A minibinder against PhnB, mutation by mutation

The starting design was a helical minibinder of 79 residues, whose second, third and fourth helices lay against strands and loops of the PhnB protein from Alphaproteobacteria.

The target sequence: MTDITQAQADPQTIKGVIPYLDMGGKALEAAAFYEKAFDAKMVGHVPGQSAGRVAHCQIEINGGTLMMTDHRDVPAEREGFHLQIVAADAQARWDRAVEAGCEVVMPFEIQFWGDRWGLIRDPFGVQWAFNEAAACGE

The starting binder: GAENERRIAELVAAADELIEAVRADAPEEELRRLFQRVKRAFRKVKGKNLVRWMFRSNLVGEFARRPDKREVFNRLNRE

Computed backbone of the complex, before any changes:
Amino acid sequence: MTDITQAQADPQTIKGVIPYLDMGGKALEAAAFYEKAFDAKMVGHVPGQSAGRVAHCQIEINGGTLMMTDHRDVPAEREGFHLQIVAADAQARWDRAVEAGCEVVMPFEIQFWGDRWGLIRDPFGVQWAFNEAAACGE
Amino acid sequence: GAENERRIAELVAAADELIEAVRADAPEEELRRLFQRVKRAFRKVKGKNLVRWMFRSNLVGEFARRPDKREVFNRLNRE
């Protein structure tokens, strides 16, 4: 009994393009917030030199992976990118994120290009777009 | 084909012109005119799968970066 789960705990093969963000000491705080806001699942973390900091933190959101580190002393500026969540239930996910404390930058609604889309900023300066996935459009 | 490529080129040009007008603090009436031109160009494009994504980063981002322009985008988008 004692070792079945431990013996089966292999590193998953991670595929695709994975964001790796420097959180400036706030990675564990961000992971907890992302669990609340995005239903993120903690994969694990490697402690850093100081209490509360991480050398590496890894979570899963909407079937993808986000990695975080606390290498810098202050949070990095969040220029030149945003992250996107594309889902059929994007409205519910949007509502959850806003309720958790994300700032609305552009409201989630039908846009002139036909998609229901909106943009938020989280407390760590990271921007997240939400796009309602189309039904299977064959 | 070649016609749709021209339509896409017109859309990109219209979007770029609107972006530059936002950067230049053009009056809202000029932004409205350019926004309508973007909407018309977009409606003419066939097969919008890839082109519909371009607005999220460049055009919307230019308005969203400026708190005073976010409401302008919302009004023009809804018109």

Helix 2 met the target loop bearing Phe112 and Trp113, helix 3 reached from there across the strands, and helix 4 followed the stretch from Glu103 to Phe112. Every residue mentioned here with a number of 80 or above is the target's, and all others are the binder's. Nothing was measured in a lab: structures and outcomes alike were computed. Each mutant was compared with the baseline, the best design up to that point.

The first mutant was Trp53Ala + Val60Ala, in helix 3. Trp53 had rested on the target's Asn131, and Val60 on Met106, Trp113 and Trp117. This was a poorer predicted binder, with no reliable placement on the target. Lost nonpolar packing was a plausible cause, though the mutations were not tested separately.

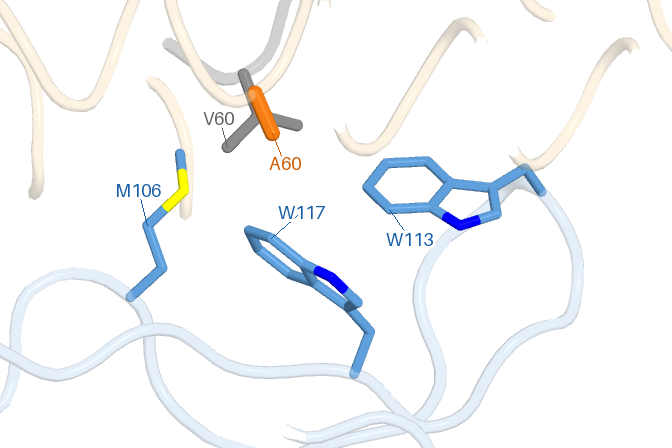
Val60Ala near Met106, Trp113 and Trp117, with the old side chain gray, the new one orange and target residues blue. Here and below, any dashes link polar atoms that lie close in one sampled model; only those that persist from model to model count as bonds in the text.

Phe42Ile replaced a helix 2 ring that lay against Trp113. It was predicted to impair binding, and the complex could not be modelled with confidence. Perhaps the shorter, branched isoleucine could not cover the target's indole as a ring did.

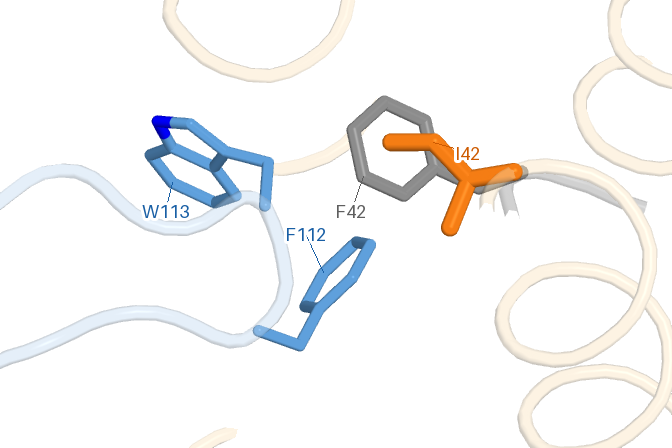
Phe42Ile beside the target's Phe112 and Trp113.

Phe35Tyr + Phe42Tyr added hydroxyls to helix 2 rings that touched Phe112 and Trp113, respectively. The result was a poorer predicted binder of uncertain position. Burying a hydroxyl without a partner may have been costly at either site.

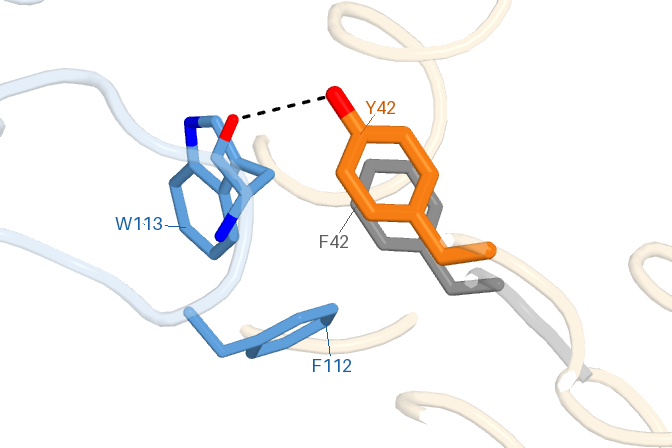
Phe42Tyr beside the target's Phe112 and Trp113.

Trp53Leu put a smaller hydrophobic group in place of the indole on Asn131. Predicted binding stayed about the same, and the mutation was not kept. Leucine made no steady target contact, while the binder's Arg56 gained a hydrogen bond to Gln84 and left Trp113. The indole's contact therefore seemed dispensable.

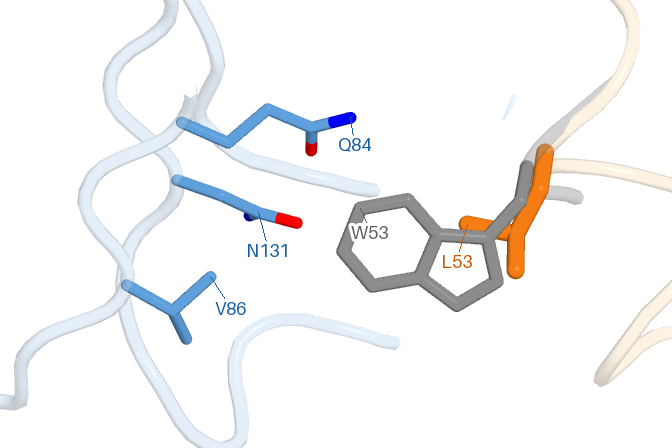
Trp53Leu with the target's Gln84, Val86 and Asn131.

Arg70Leu changed a helix 4 residue that formed a salt bridge with Glu103, lay along Val105 and Met106, and sat near the like charge of Arg121. The change impaired predicted binding and left no dependable pose. Arginine's reach and contacts apparently outweighed any repulsion.

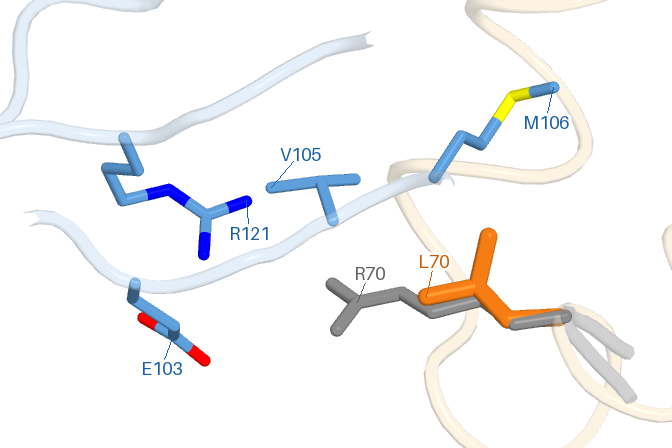
Arg70Leu with the target's Glu103, Val105, Met106 and Arg121.

Next came Arg56Gln, in helix 3. The arginine had pressed against Trp113 and Trp117, paired with Asp115 and hydrogen bonded to Asn131. This mutant was a better predicted binder and became the baseline. Glutamine gave up the salt bridge but stayed against Trp117, forming hydrogen bonds to it and to Gln84. A neutral amide, able both to donate and to accept, probably suited this partly aromatic site better than a bulky charge.

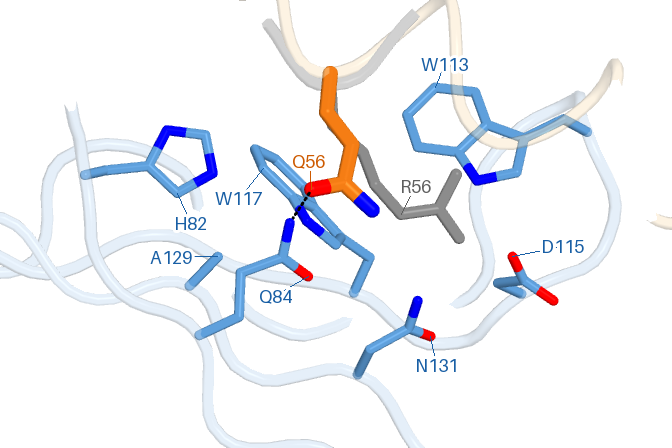
Arg56Gln among the target's Gln84, Trp113, Asp115, Trp117 and Asn131.

Gln56Asn + Asp68Tyr shortened the amide bonded to Gln84 and Trp117 and altered a helix 4 residue with no steady target contact. The pair was predicted to impair binding severely, and no trustworthy pose emerged. Asparagine may have fallen short of its partners, although the tyrosine could also have contributed.

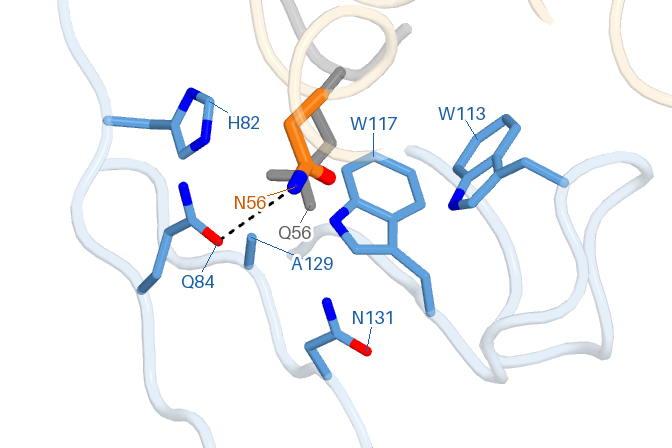
Gln56Asn among the target's His82, Gln84 and Trp117.

Phe42Trp + Phe73Tyr enlarged the helix 2 ring on Trp113 and added a hydroxyl to the helix 4 ring on Met106. Predicted binding improved, and both mutations joined Gln56 in the baseline. Each ring kept its partner, and Tyr73 added a hydrogen bond to Gln111. That bond, the broader face of Trp42, or both could have accounted for the gain.

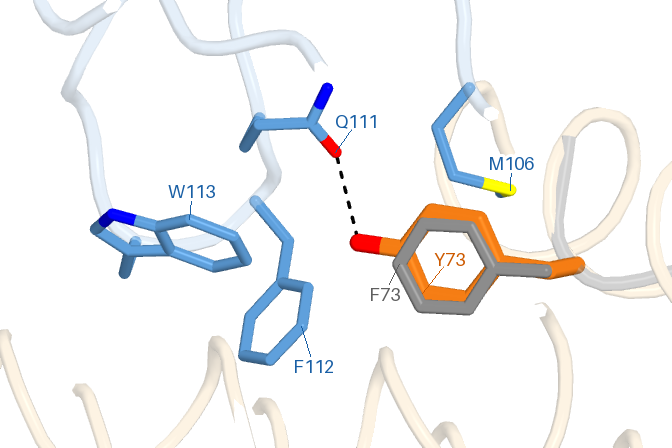
Phe73Tyr with the target's Met106, Gln111, Phe112 and Trp113.

Arg52His + Tyr73Leu replaced the helix 3 arginine paired with Asp115 and the tyrosine touching Met106 and Gln111. It was a far poorer predicted binder. His52 lay on Trp113 without the salt bridge, and Leu73 found no steady partner. The binder shifted, with Phe35 leaving Phe112 and Val60 moving from Met106 and Trp113 toward His82 and Leu119. Either mutation might have removed an anchor.

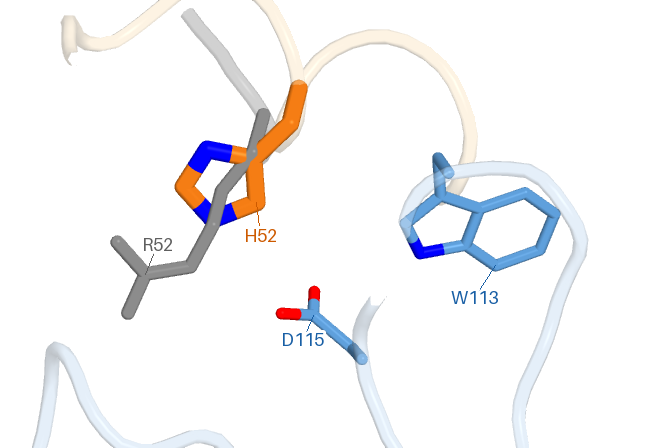
Arg52His beside the target's Trp113 and Asp115.

Val60Pro changed the valine nestled among Met106, Trp113 and Trp117. Predicted binding was greatly impaired. Proline kept the tryptophans but lost Met106, while Gln56 lost its bond to Gln84 and Asn77 its packing against Phe112. Lacking a backbone amide hydrogen, proline probably disturbed helix 3.

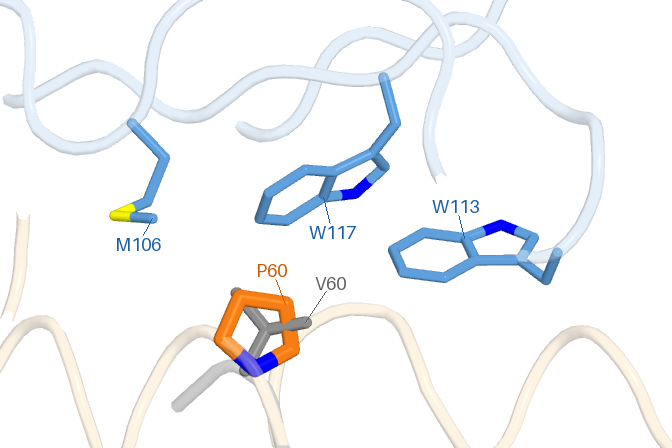
Val60Pro with the target's Met106, Trp113 and Trp117.

Gln56Glu + Asn77Ser altered two amides. Gln56 had bonded to Gln84 and Trp117, while Asn77, in helix 4, had lain against Gln111 and Phe112, hydrogen bonding to the former and to the latter's backbone. Together they made a poorer predicted binder. Glutamate kept glutamine's contacts and Tyr73 picked up Phe112, but serine only grazed its neighbours. The lost bonds, or a partly buried charge at position 56, may have been responsible.

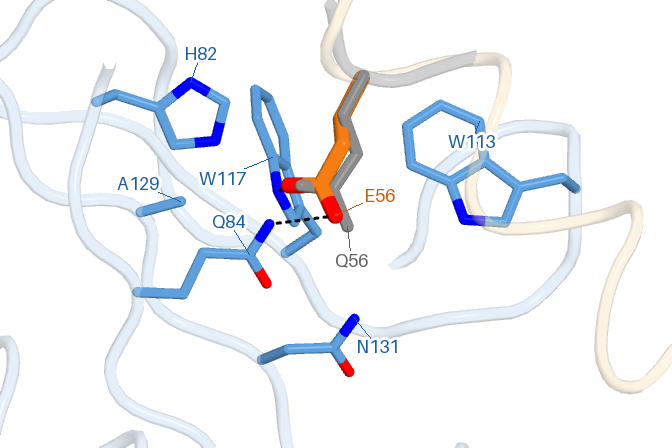
Gln56Glu among the target's His82, Gln84 and Trp117.

Arg70Leu + Asn77Tyr exchanged the arginine along Val105 and Met106 and the asparagine bonded to Gln111 and Phe112. This was a much poorer predicted binder that could not be placed reliably. Arg70Leu had already hurt alone on an earlier baseline, so the share due to tyrosine, possibly too bulky here, was unclear.

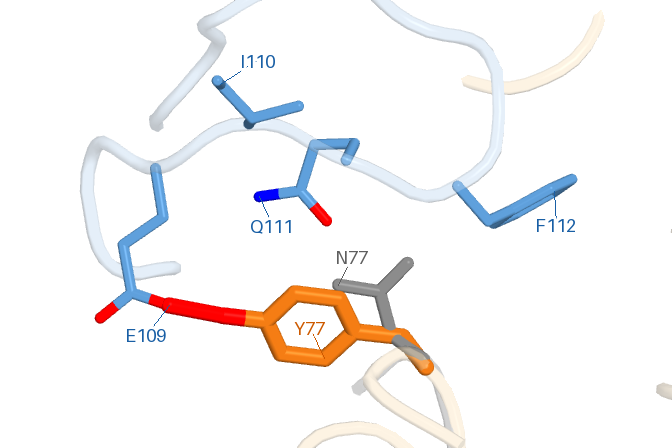
Asn77Tyr along the target's Glu109, Ile110, Gln111 and Phe112.

Trp53Thr substituted a small polar residue for the indole on Asn131. It left predicted binding essentially unchanged, and the baseline stood. Threonine had no lasting target contact, Gln56 lost its bond to Gln84, and Arg70 was no longer close to Arg121. As with leucine, a large ring seemed unnecessary here.

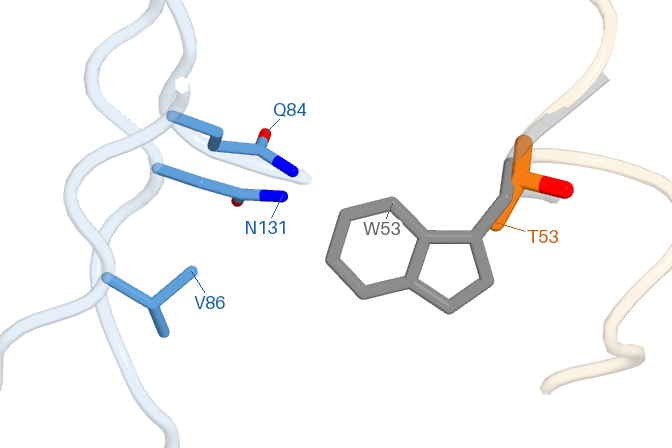
Trp53Thr with the target's Gln84, Val86 and Asn131.

Tyr73Val took away the ring that rested on Met106 and bonded to Gln111. The mutation was predicted to impair binding sharply. Valine made no steady contact, Val38 and Leu59 came off Phe112, and Arg70 came off Met106. New contacts from Arg65 to His82 and Gln127, and from Asn74 to Met106, did not compensate. The ring likely helped seat the surrounding interface.

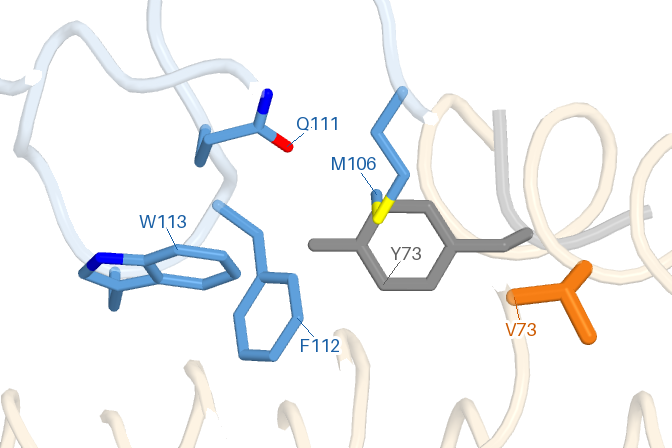
Tyr73Val with the target's Met106, Gln111, Phe112 and Trp113.

Ser57Leu changed a helix 3 serine that had no regular partner on the target. It gave a better predicted binder and was carried into the baseline. Leucine reached the loop residues Phe81 and His82, presumably extending the buried surface onto rings that serine was too small to cover.

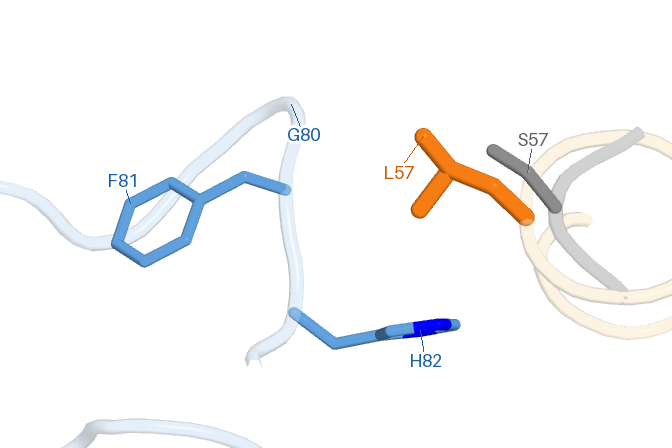
Ser57Leu beside the target's Gly80, Phe81 and His82.

Trp53Arg put a charge where the indole now touched Val86 as well as Asn131. A far poorer predicted binder resulted. Arginine merely brushed Gln84, Asp115 and Asn131. Since leucine and threonine had been tolerated on earlier baselines, a poorly paired charge was a likelier cause than loss of the ring.

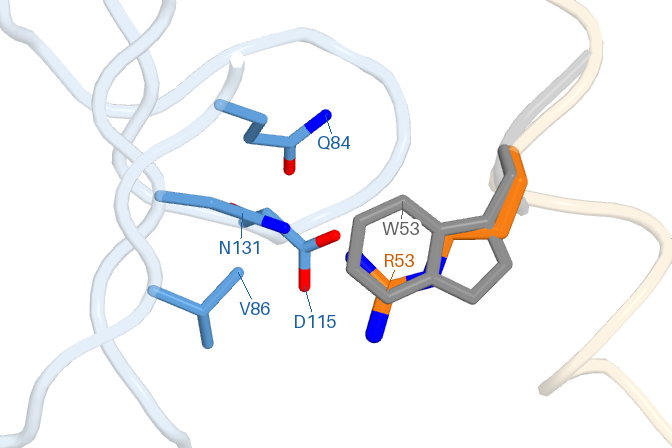
Trp53Arg with the target's Gln84, Val86, Asp115 and Asn131.

Asn74Phe replaced a helix 4 residue lying on Pro107. It was predicted to impair binding. Phenylalanine settled against Glu109 instead, and Asn77 lost its packing on Phe112. A bulky nonpolar ring may have been a poor match for that acidic neighbour.

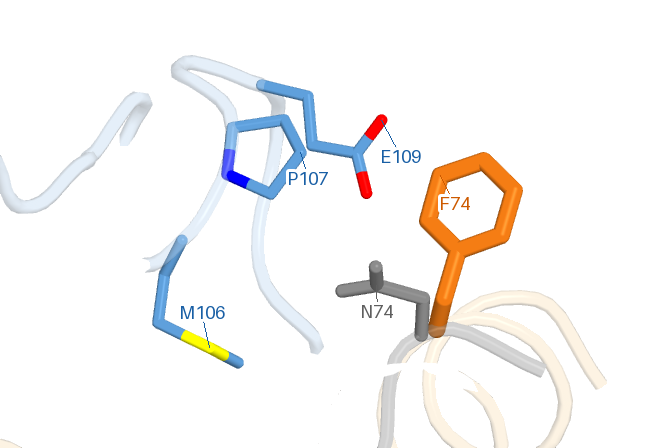
Asn74Phe near the target's Met106, Pro107 and Glu109.

The best design overall carried Phe42Trp + Arg56Gln + Ser57Leu + Phe73Tyr. It was a far better predicted binder than the start, with a confidently modelled interface in which Gln56 also hydrogen bonded to His82.

Its sequence: GAENERRIAELVAAADELIEAVRADAPEEELRRLFQRVKRAWRKVKGKNLVRWMFQLNLVGEFARRPDKREVYNRLNRE

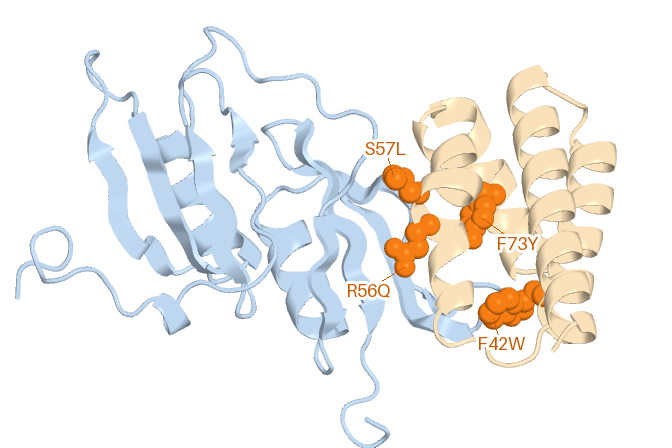
The whole final complex, with the target pale blue, the binder pale orange and side chains that differ from the start as orange spheres.

Against this target, the predictions favored a nonpolar cover over Met106, Phe112, Trp113 and Trp117. The binder supplied it through Phe35, Val38, Phe55, Leu59 and Val60, with aromatic rings at positions 42 and 73, best as tryptophan and tyrosine together. Leucine at 57 extended that cover to Phe81 and His82. The favored polar groups were glutamine at 56, asparagine at 77 and arginines at 52 and 70 facing Asp115 and Glu103, although positions 52 and 77 were changed only in pairs.

Position 53 tolerated leucine or threonine but not arginine. The predictions also argued against proline at 60, isoleucine at 42, leucine at 70, phenylalanine at 74, and trading the ring at 73 for a smaller aliphatic side chain.